The target is a restriction endonuclease from Candidatus Kentron sp. TC, possibly just one domain of it.

Target sequence: MLLYERYLGRPFAAHRDSVSDIVGGVLESAIERILYENGIGYRKMGRAERIPGLDQAPDFVIPDEFNPRVVIEAKVTEDDGRARDKVTRVQHLAALAMEGRSSGQSKFQVVAVIAVRGFKVRREDMKKLLIATRGKVFTLRNLEWLVVNTRVGGFRTR

Starting minibinder: MATIEDVSDNKVSLTMKVTEDLDKLTSALYDYIEKKFGKDNFILDSIENNGDGIIRITLRKAQ

Co-folded model of the target and the binder:
């Protein structure tokens, strides 16, 4: 009968991420690097996580999910259905940020980060994204400006 | 003041304040570059914003 054979010595096997998860996470990894390098407090939300008052958790929340002051939606793909879903999600977050506000002061800032290679120049999607974020749209080419050109820079923890 | 300008032979930029009519001005940018390079023959090159309410959108000819 095996009781505790090798319990203390049993290695916990590390599981590698799938290739699709690694490829799909390139943009999100770049965002994390910028936030980490700048000492910004944040939460990267999981796919199934929710925040009270938000329908589905954004990809990133600054400084944390209990006091969201900046939310970041990442990845707009060439897939027309996925691209529209992300733009619609950004518009919904912008509406939630303005709920109960009359002066244009939002509860939190909405930021979008897109993959230039995957973002076709459909004018309607570009217009919706820019209006909803009030121009706070970033690409991999200018991601280093995310901290200084948004409220994110106000949430340094170190 | 909003401006649309040829940045290079293959790039067109719109510079504008976010308080201006984003819908009208981005449509004008797209109309301009479509006439210049043809429909579907351009991609997003960059979006710059500086936190002062000014944005610059650059589209470039597709290769």
């Amino acid at each position: 009968m095996l009781l505790y054979e090798r319990y203390l010595g049993r290695p916990f096997a590390a599981h590698r991420d799938s290739v699709s998860d690694i490829v799909g996470g390139v943009l999100e990894s770049a965002i994390e690097r910028i936030l980490y390098e700048n000492g910004i407090g944040y939460r990267k939300m999981g796919r199934a996580e929710r925040i009270p008052g938000l329908d589905q958790a954004p990809d990133f929340v600054i400084p944390d999910e209990f006091n969201p002051r900046v939310v970041i939606e990442a990845k707009v793909t060439e897939d027309d259905g996925r691209a529209r879903d992300k733009v619609t999600r950004v518009q919904h977050l912008a509406a939630l940020a303005m709920e109960g506000r009359s002066s244009g002061q939002s509860k939190f800032q909405v930021v979008a980060v897109i993959a230039v290679r995957g973002f076709k120049v459909r004018r309607e999607d570009m217009k919706k994204l820019l209006i909803a974020t009030r121009g706070k749209v970033f690409t991999l080419r200018n991601l280093e400006w995310l901290v200084v050109n948004t409220r994110v820079g106000g949430f340094r923890t170190r | 003041m909003a401006t649309i300008e040829d940045v290079s032979d293959n790039k067109v930029s719109l510079t504008m304040k976010v308080t201006e009519d984003l819908d009208k001005l981005t449509s004008a940018l797209y109309d301009y570059i479509e006439k210049k390079f043809g429909k579907d023959n351009f991609i997003l090159d960059s979006i710059e914003n500086n936190g002062d309410g000014i944005i610059r959108i650059t589209l470039r000819k597709a290769q």

All structures and outcomes here are computed, and none has been tested in the laboratory.

What do the binder mutations D23A/I43V do in the first step? They bring a predicted loss. D23, in the binder's first helix, forms a salt bridge with the target's K127, which alanine cannot do, while I43, in the third strand, has no steady contact. The variant has no reliable pose, so the lost charge pair is only a plausible cause. The starting sequence remains the working design, which changes only when a step improves on it.

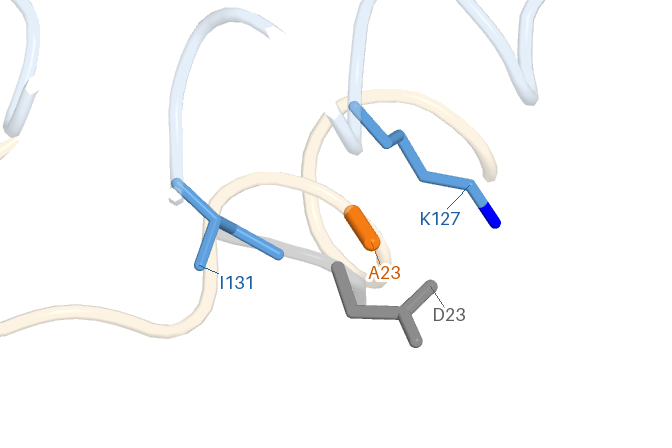
D23A laid onto the earlier pose near K127 and I131, with the old side chain gray, the new one orange and target residues blue. In every panel, a dashed line is a polar contact in that particular model; the text follows the consensus of the predictions, so the two can differ.

How does S27Y/F42M fare? Computed binding goes down sharply. S27, in the first helix, hydrogen-bonds to the target's K127 and, through backbone, to R123, whereas F42, in the third strand, only grazes the target's V121. Tyrosine may be too bulky for the serine's place, but the model cannot position this variant with confidence, and either mutation could be responsible.

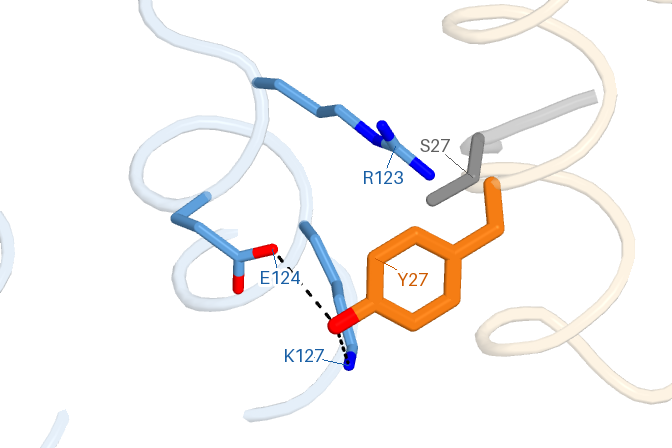
S27Y beside the target's R123, E124 and K127.

What comes of L22I/Y30Q, both in the first helix? The modelled interaction gets weaker, and the pose becomes uncertain. L22 rests against the target's L130 and I131, and Y30 against V121, R123 and M126. Isoleucine branches closer to the backbone than leucine, and glutamine replaces a broad ring with a flexible polar chain, so both could loosen this largely nonpolar packing.

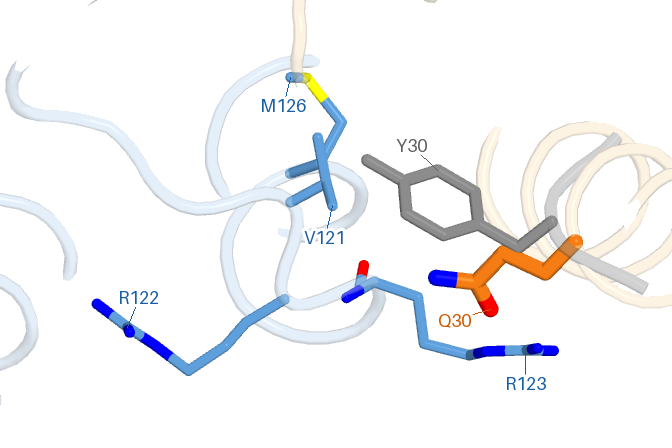
Y30Q laid onto the earlier pose, with the target's V121, R122, R123 and M126.

And Y30V/I43L? This pair is strongly disfavored by the calculation, which finds no dependable pose. Valine is nonpolar but probably too short to cover the target surface under Y30. Together with the previous step, this suggests that the ring's size matters, although neither step changes position 30 alone.

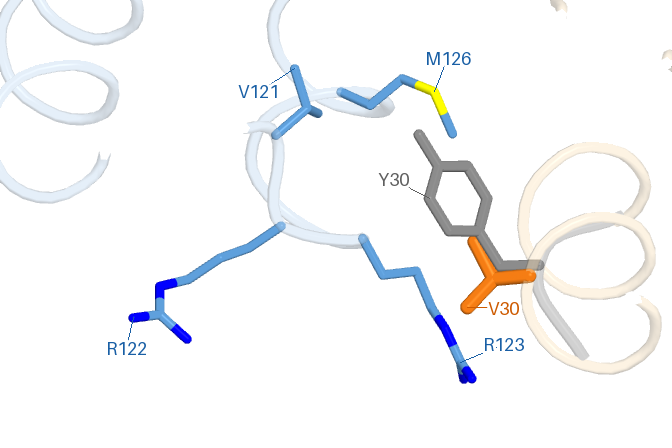
Y30V among the target's V121, R122, R123 and M126.

What happens with D23E/D45N? The result is a poorer predicted binder, with no trustworthy placement on the target. Glutamate keeps the charge that pairs with the target's K127 but carries it farther out. In the third strand, asparagine removes the charge behind D45's salt bridge with the target's R141. The effects of length and charge cannot be separated here.

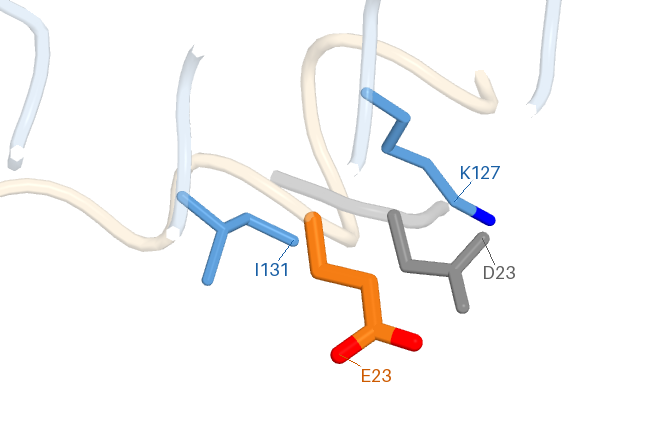
D23E near the target's K127 and I131.

What does N49I/G51K do, in the third strand and the loop after it? It brings a large predicted gain. N49 lay against the target's F138 and made hydrogen bonds involving backbone with G135 and N149; I49 instead packs against F138 and N149. G51 only brushed N149, while K51 lies against the target's W145. Isoleucine and the hydrocarbon stem of lysine both suit aromatic neighbors, so better nonpolar packing is a likely explanation, though neither mutation is tested alone.

Elsewhere, the binder's L44 reaches V116 and its G53 gains a backbone hydrogen bond to N149, while L22 leaves I131 and D45 loses its salt bridge with R141. Both mutations enter the working design.

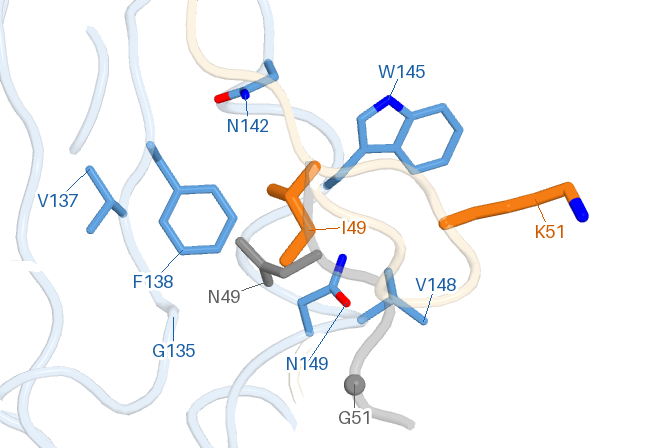
N49I/G51K with the target's G135, V137, F138, N142, W145, V148 and N149.

How does the third strand respond to L44F/I49K? The modelled interaction gets much weaker, with no convincing pose. L44 sits among the target's V116, V121 and M126, where a rigid ring may not fit. Lysine at 49 puts a charge where isoleucine covered F138. Either could disturb the strand's nonpolar contacts.

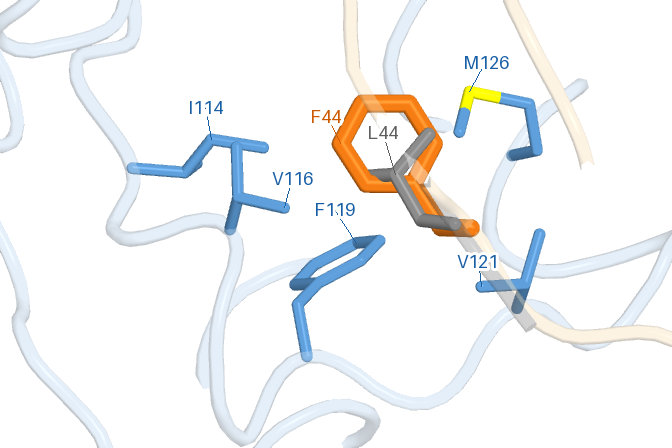
L44F laid onto the earlier pose, with the target's I114, V116, F119, V121 and M126.

What about Y30F/I43L? Computed binding goes down. In the working design, Y30 packs against the target's R122, R123 and M126 and hydrogen-bonds to the backbone of V121. F30 keeps similar packing but has no hydroxyl, and the hydrogen bond disappears. L43 picks up contacts with the target's G118 and K120. The hydroxyl may be useful in addition to the ring, although the second mutation clouds the comparison.

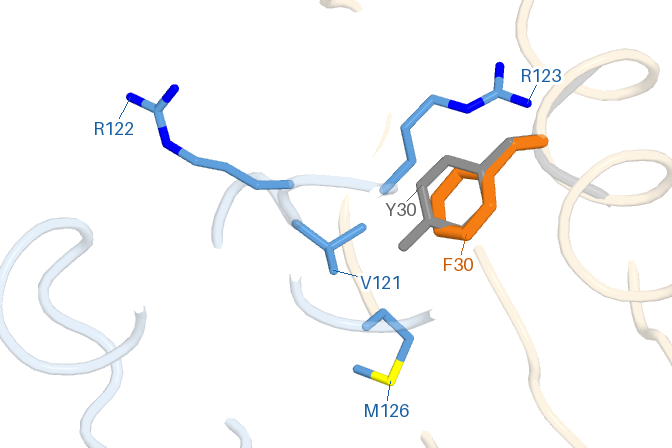
Y30F with the target's V121, R122, R123 and M126.

Where does D45E/I55E lead? It leads to a large predicted loss and an unsettled pose. D45 has only a glancing contact with the target's V116 at this stage, while I55, in the fourth strand, packs against G135. A carboxylate is costly to bury without a partner, which makes I55E a reasonable suspect, but the longer side chain at 45 may also contribute.

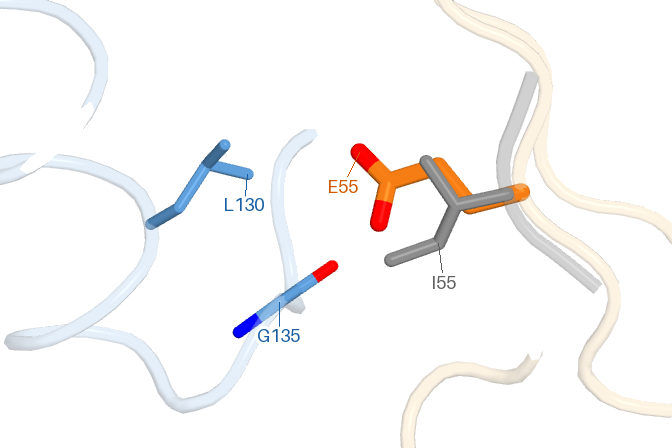
I55E laid onto the earlier pose, near the target's L130 and G135.

What is the effect of D23S/N50T? The variant is a much poorer predicted binder and cannot be placed reliably. D23 pairs with the target's K127 and touches I131, and N50, in the third strand, makes a backbone hydrogen bond with N149. Serine gives up the salt bridge, while threonine's branching could alter the local backbone. Which matters more is unclear.

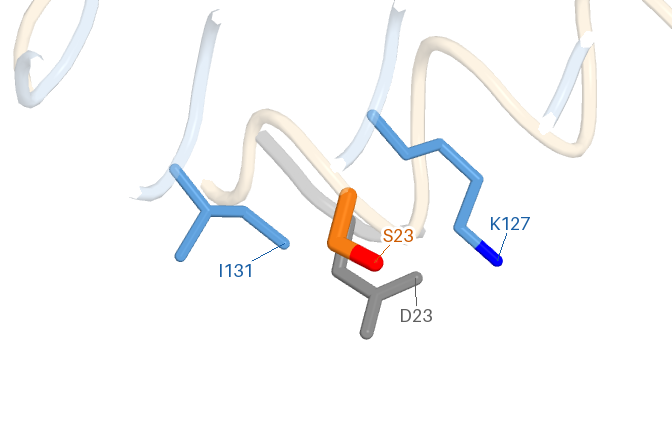
D23S laid onto the earlier pose, near the target's K127 and I131.

How does the calculation treat L22M/I49R? It strongly disfavors the pair and settles on no firm pose. Methionine replaces a leucine that contacts the target's L130 and R134, and arginine replaces the isoleucine against F138 and N149. Both positively charged replacements at 49 have now accompanied large losses, consistent with a preference for a compact nonpolar residue there.

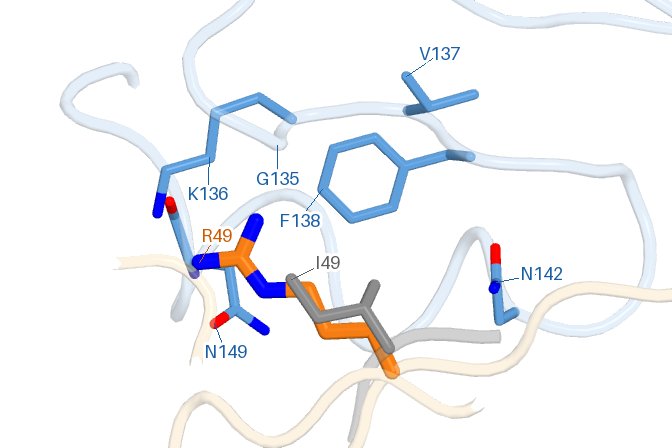
I49R laid onto the earlier pose, with the target's G135, K136, V137, F138, N142 and N149.

What follows from S27D/E48G? The modelled interaction gets stronger. D27 keeps the backbone hydrogen bond to the target's R123 and replaces serine's hydrogen bond to K127 with salt bridges to both residues. That attraction appears to outweigh the like charge of the target's nearby E124. In the third strand, E48 only grazed N142, and G48 lightly touches V137, F138, N142 and W145. Removing that side chain may also help, so the credit stays with the pair.

Among other shifts, the binder's V18 meets R134, its K11 comes near the like-charged R141, and I49 stops packing on N149. Both mutations are carried into the working design.

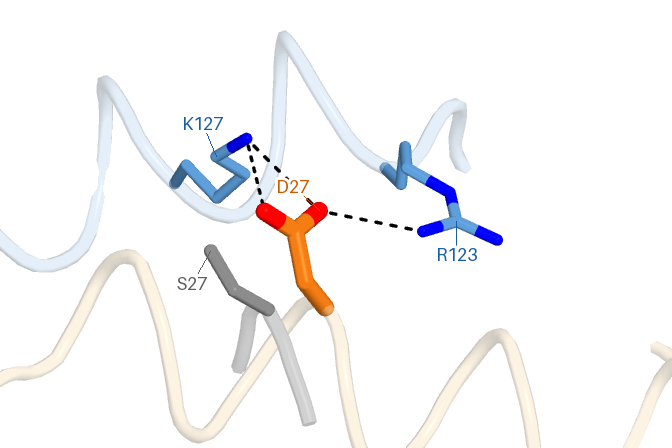
S27D with the target's R123 and K127.

What does T26V/N50T change? It gives a predicted loss. In the first helix, V26 packs against the target's M126 and K127 just as threonine did, and T50 makes a backbone hydrogen bond with N149, which N50 now only skims. These local contacts do not explain the result, although farther away the binder's L44 loses I114 and D45 loses its regained salt bridge with R141.

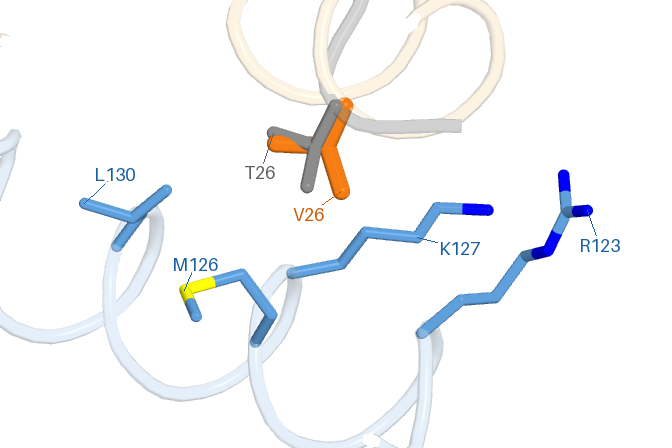
T26V with the target's R123, M126, K127 and L130.

Does D40G/R60K make a difference? Computed binding stays about the same, and the working design is kept. Glycine removes the salt bridge between the binder's loop residue D40 and the target's K120. Position 60, in the fourth strand, has no lasting contact as either arginine or lysine. The salt bridge therefore seems dispensable, perhaps because a loop charge is well solvated anyway.

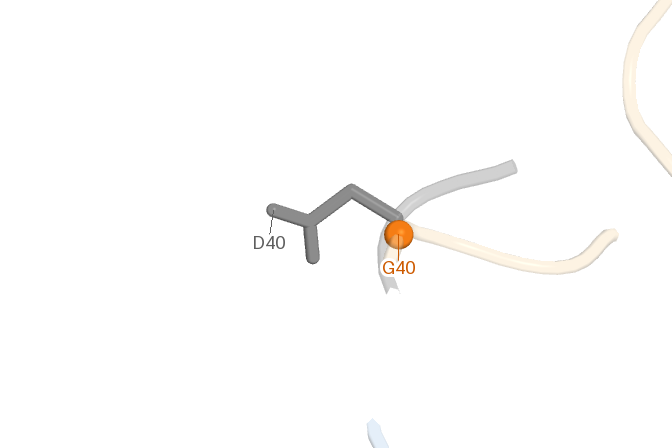
D40G with the old binder laid onto the new pose and no target residue close enough to be drawn.

How does T26V/R56L turn out? Computed binding falls a long way. V26 again keeps the contacts with the target's M126 and K127, and position 56, in the fourth strand, stays off the interface. D45 again loses R141, but the contacts offer little to explain so large a drop. The mutation shared by this step and the earlier T26V/N50T hints that threonine is preferable at 26.

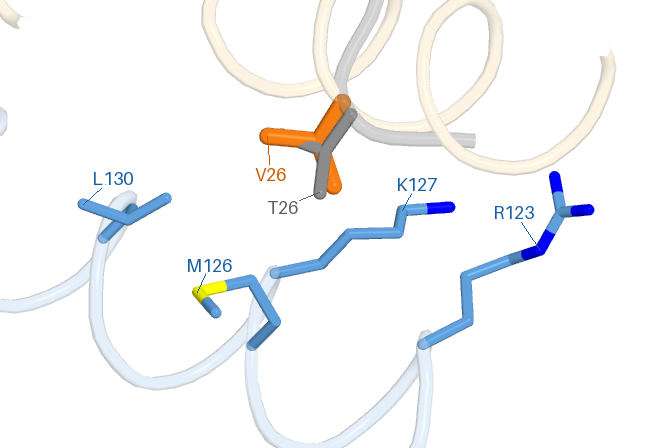
T26V beside the target's R123, M126, K127 and L130.

What results from M16Q/D27E? The calculation strongly disfavors it. M16, in the second strand, loses its faint contact with the target's L130, while E27 retains the salt bridges with R123 and K127. The contacts leave the loss largely unexplained. Glutamate's extra length may fit less well, or polar glutamine may unsettle the binder's own packing.

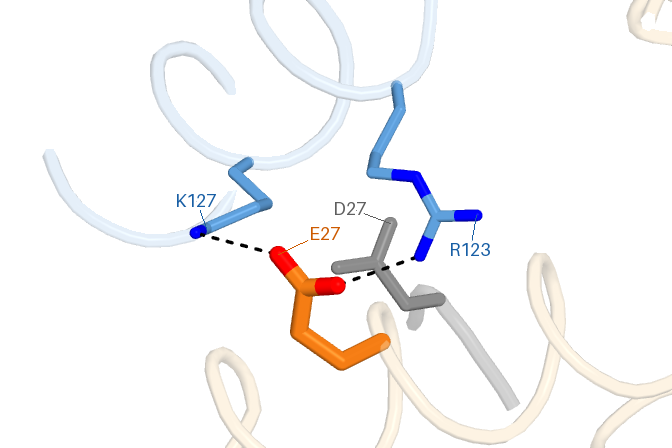
D27E with the target's R123 and K127.

And D23S/K35E, both in the first helix? The modelled interaction is essentially unchanged, so neither is adopted. D23, which now packs against the target's K127 without a salt bridge, gives way to a serine touching I131. Position 35 makes no steady contact either way. D23S accompanied a large loss earlier, so either D27 has since taken over the pairing with K127, or N50T was the main problem then.

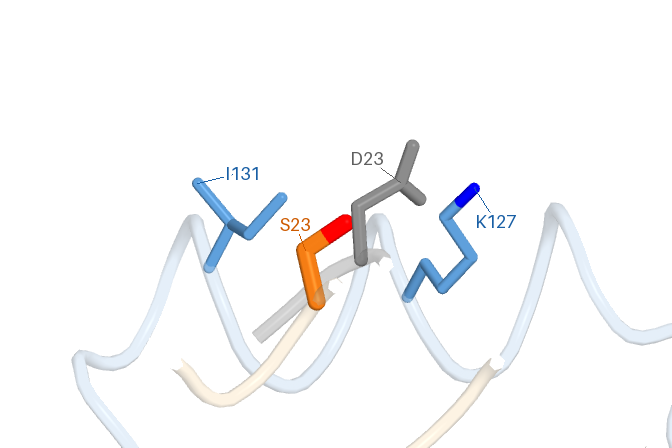
D23S near the target's K127 and I131.

What happens to the design with D31R/E34W? It suffers a large predicted loss, and no clear pose emerges. D31 and E34, in the first helix, both form salt bridges with the target's R123. Arginine reverses one charge and tryptophan replaces the other with a bulky ring, which probably dismantles the acidic surroundings that suit R123.

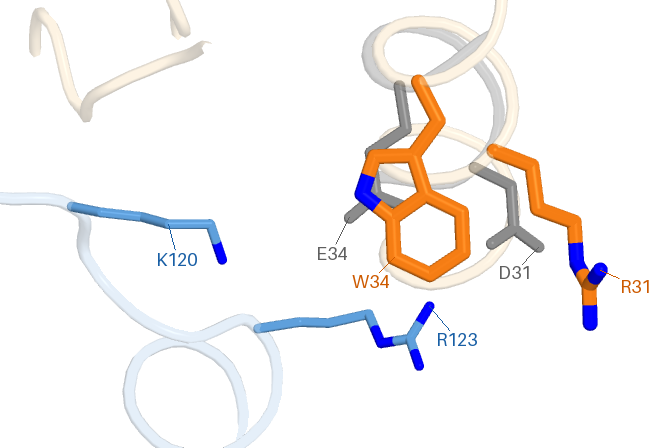
D31R/E34W with the target's K120 and R123.

What does D40E/D45T yield? It yields a far poorer predicted binder whose placement is uncertain. D40 pairs with the target's K120 and D45 with R141. Since D40G was tolerated, suspicion falls more on D45T, though a longer side chain at 40 could have its own cost. Every step that replaces D45 loses ground, but none replaces it alone.

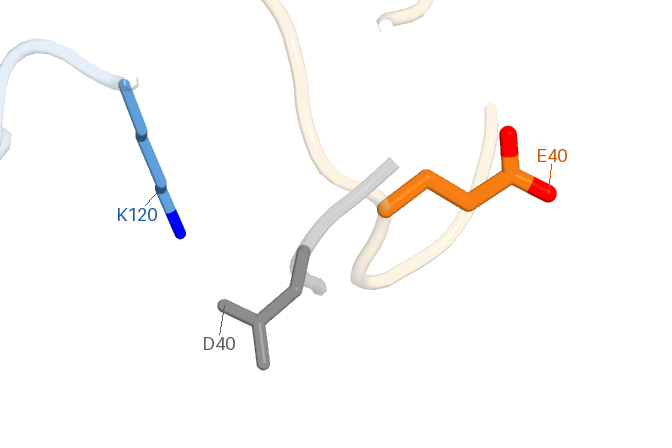
D40E laid onto the earlier pose, near the target's K120.

The best design overall carries S27D/E48G/N49I/G51K. It is a far better predicted binder than the start, with a confidently modelled interface.

Final sequence: MATIEDVSDNKVSLTMKVTEDLDKLTDALYDYIEKKFGKDNFILDSIGINKDGIIRITLRKAQ

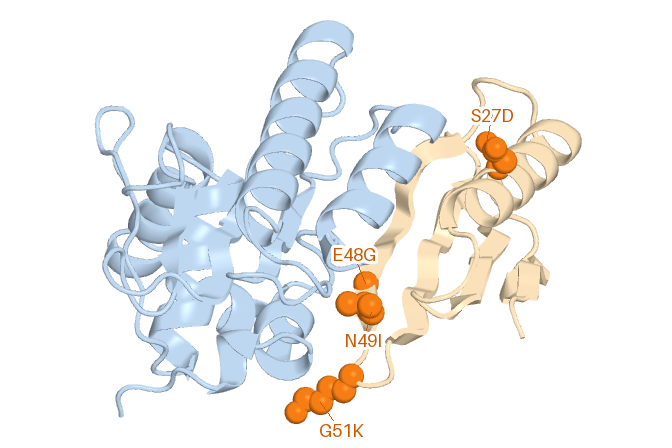
The final complex, with the target pale blue, the binder pale orange and the side chains that differ from the start as orange spheres.

The predictions favor a binder that meets the target's R123 and K127 with acidic side chains from its first helix: aspartate at 27, supported by D31 and E34. On the same helix, they favor tyrosine at 30 against V121, R123 and M126, threonine at 26, and leucine at 22 against L130 and I131. From the strands, they favor aliphatic residues: L44 in the patch around the target's V116, V121 and M126, I47 and I49 against F138, and I55 and I57 toward L130, G135 and M126. G48 and K51 belong to the favored pairs, and D45 is best kept opposite R141, although its salt bridge comes and goes. The binder's positions 35, 40 and 60 appear more forgiving, as does 23 once D27 is present.

The calculation disfavors designs with a charge at 49 or 55, a ring at 27 or 44, a longer acid at 27, a smaller residue at 30, or a basic and a bulky residue in place of the acids at 31 and 34. Because every step changes a pair of residues, each preference for a single position remains an inference.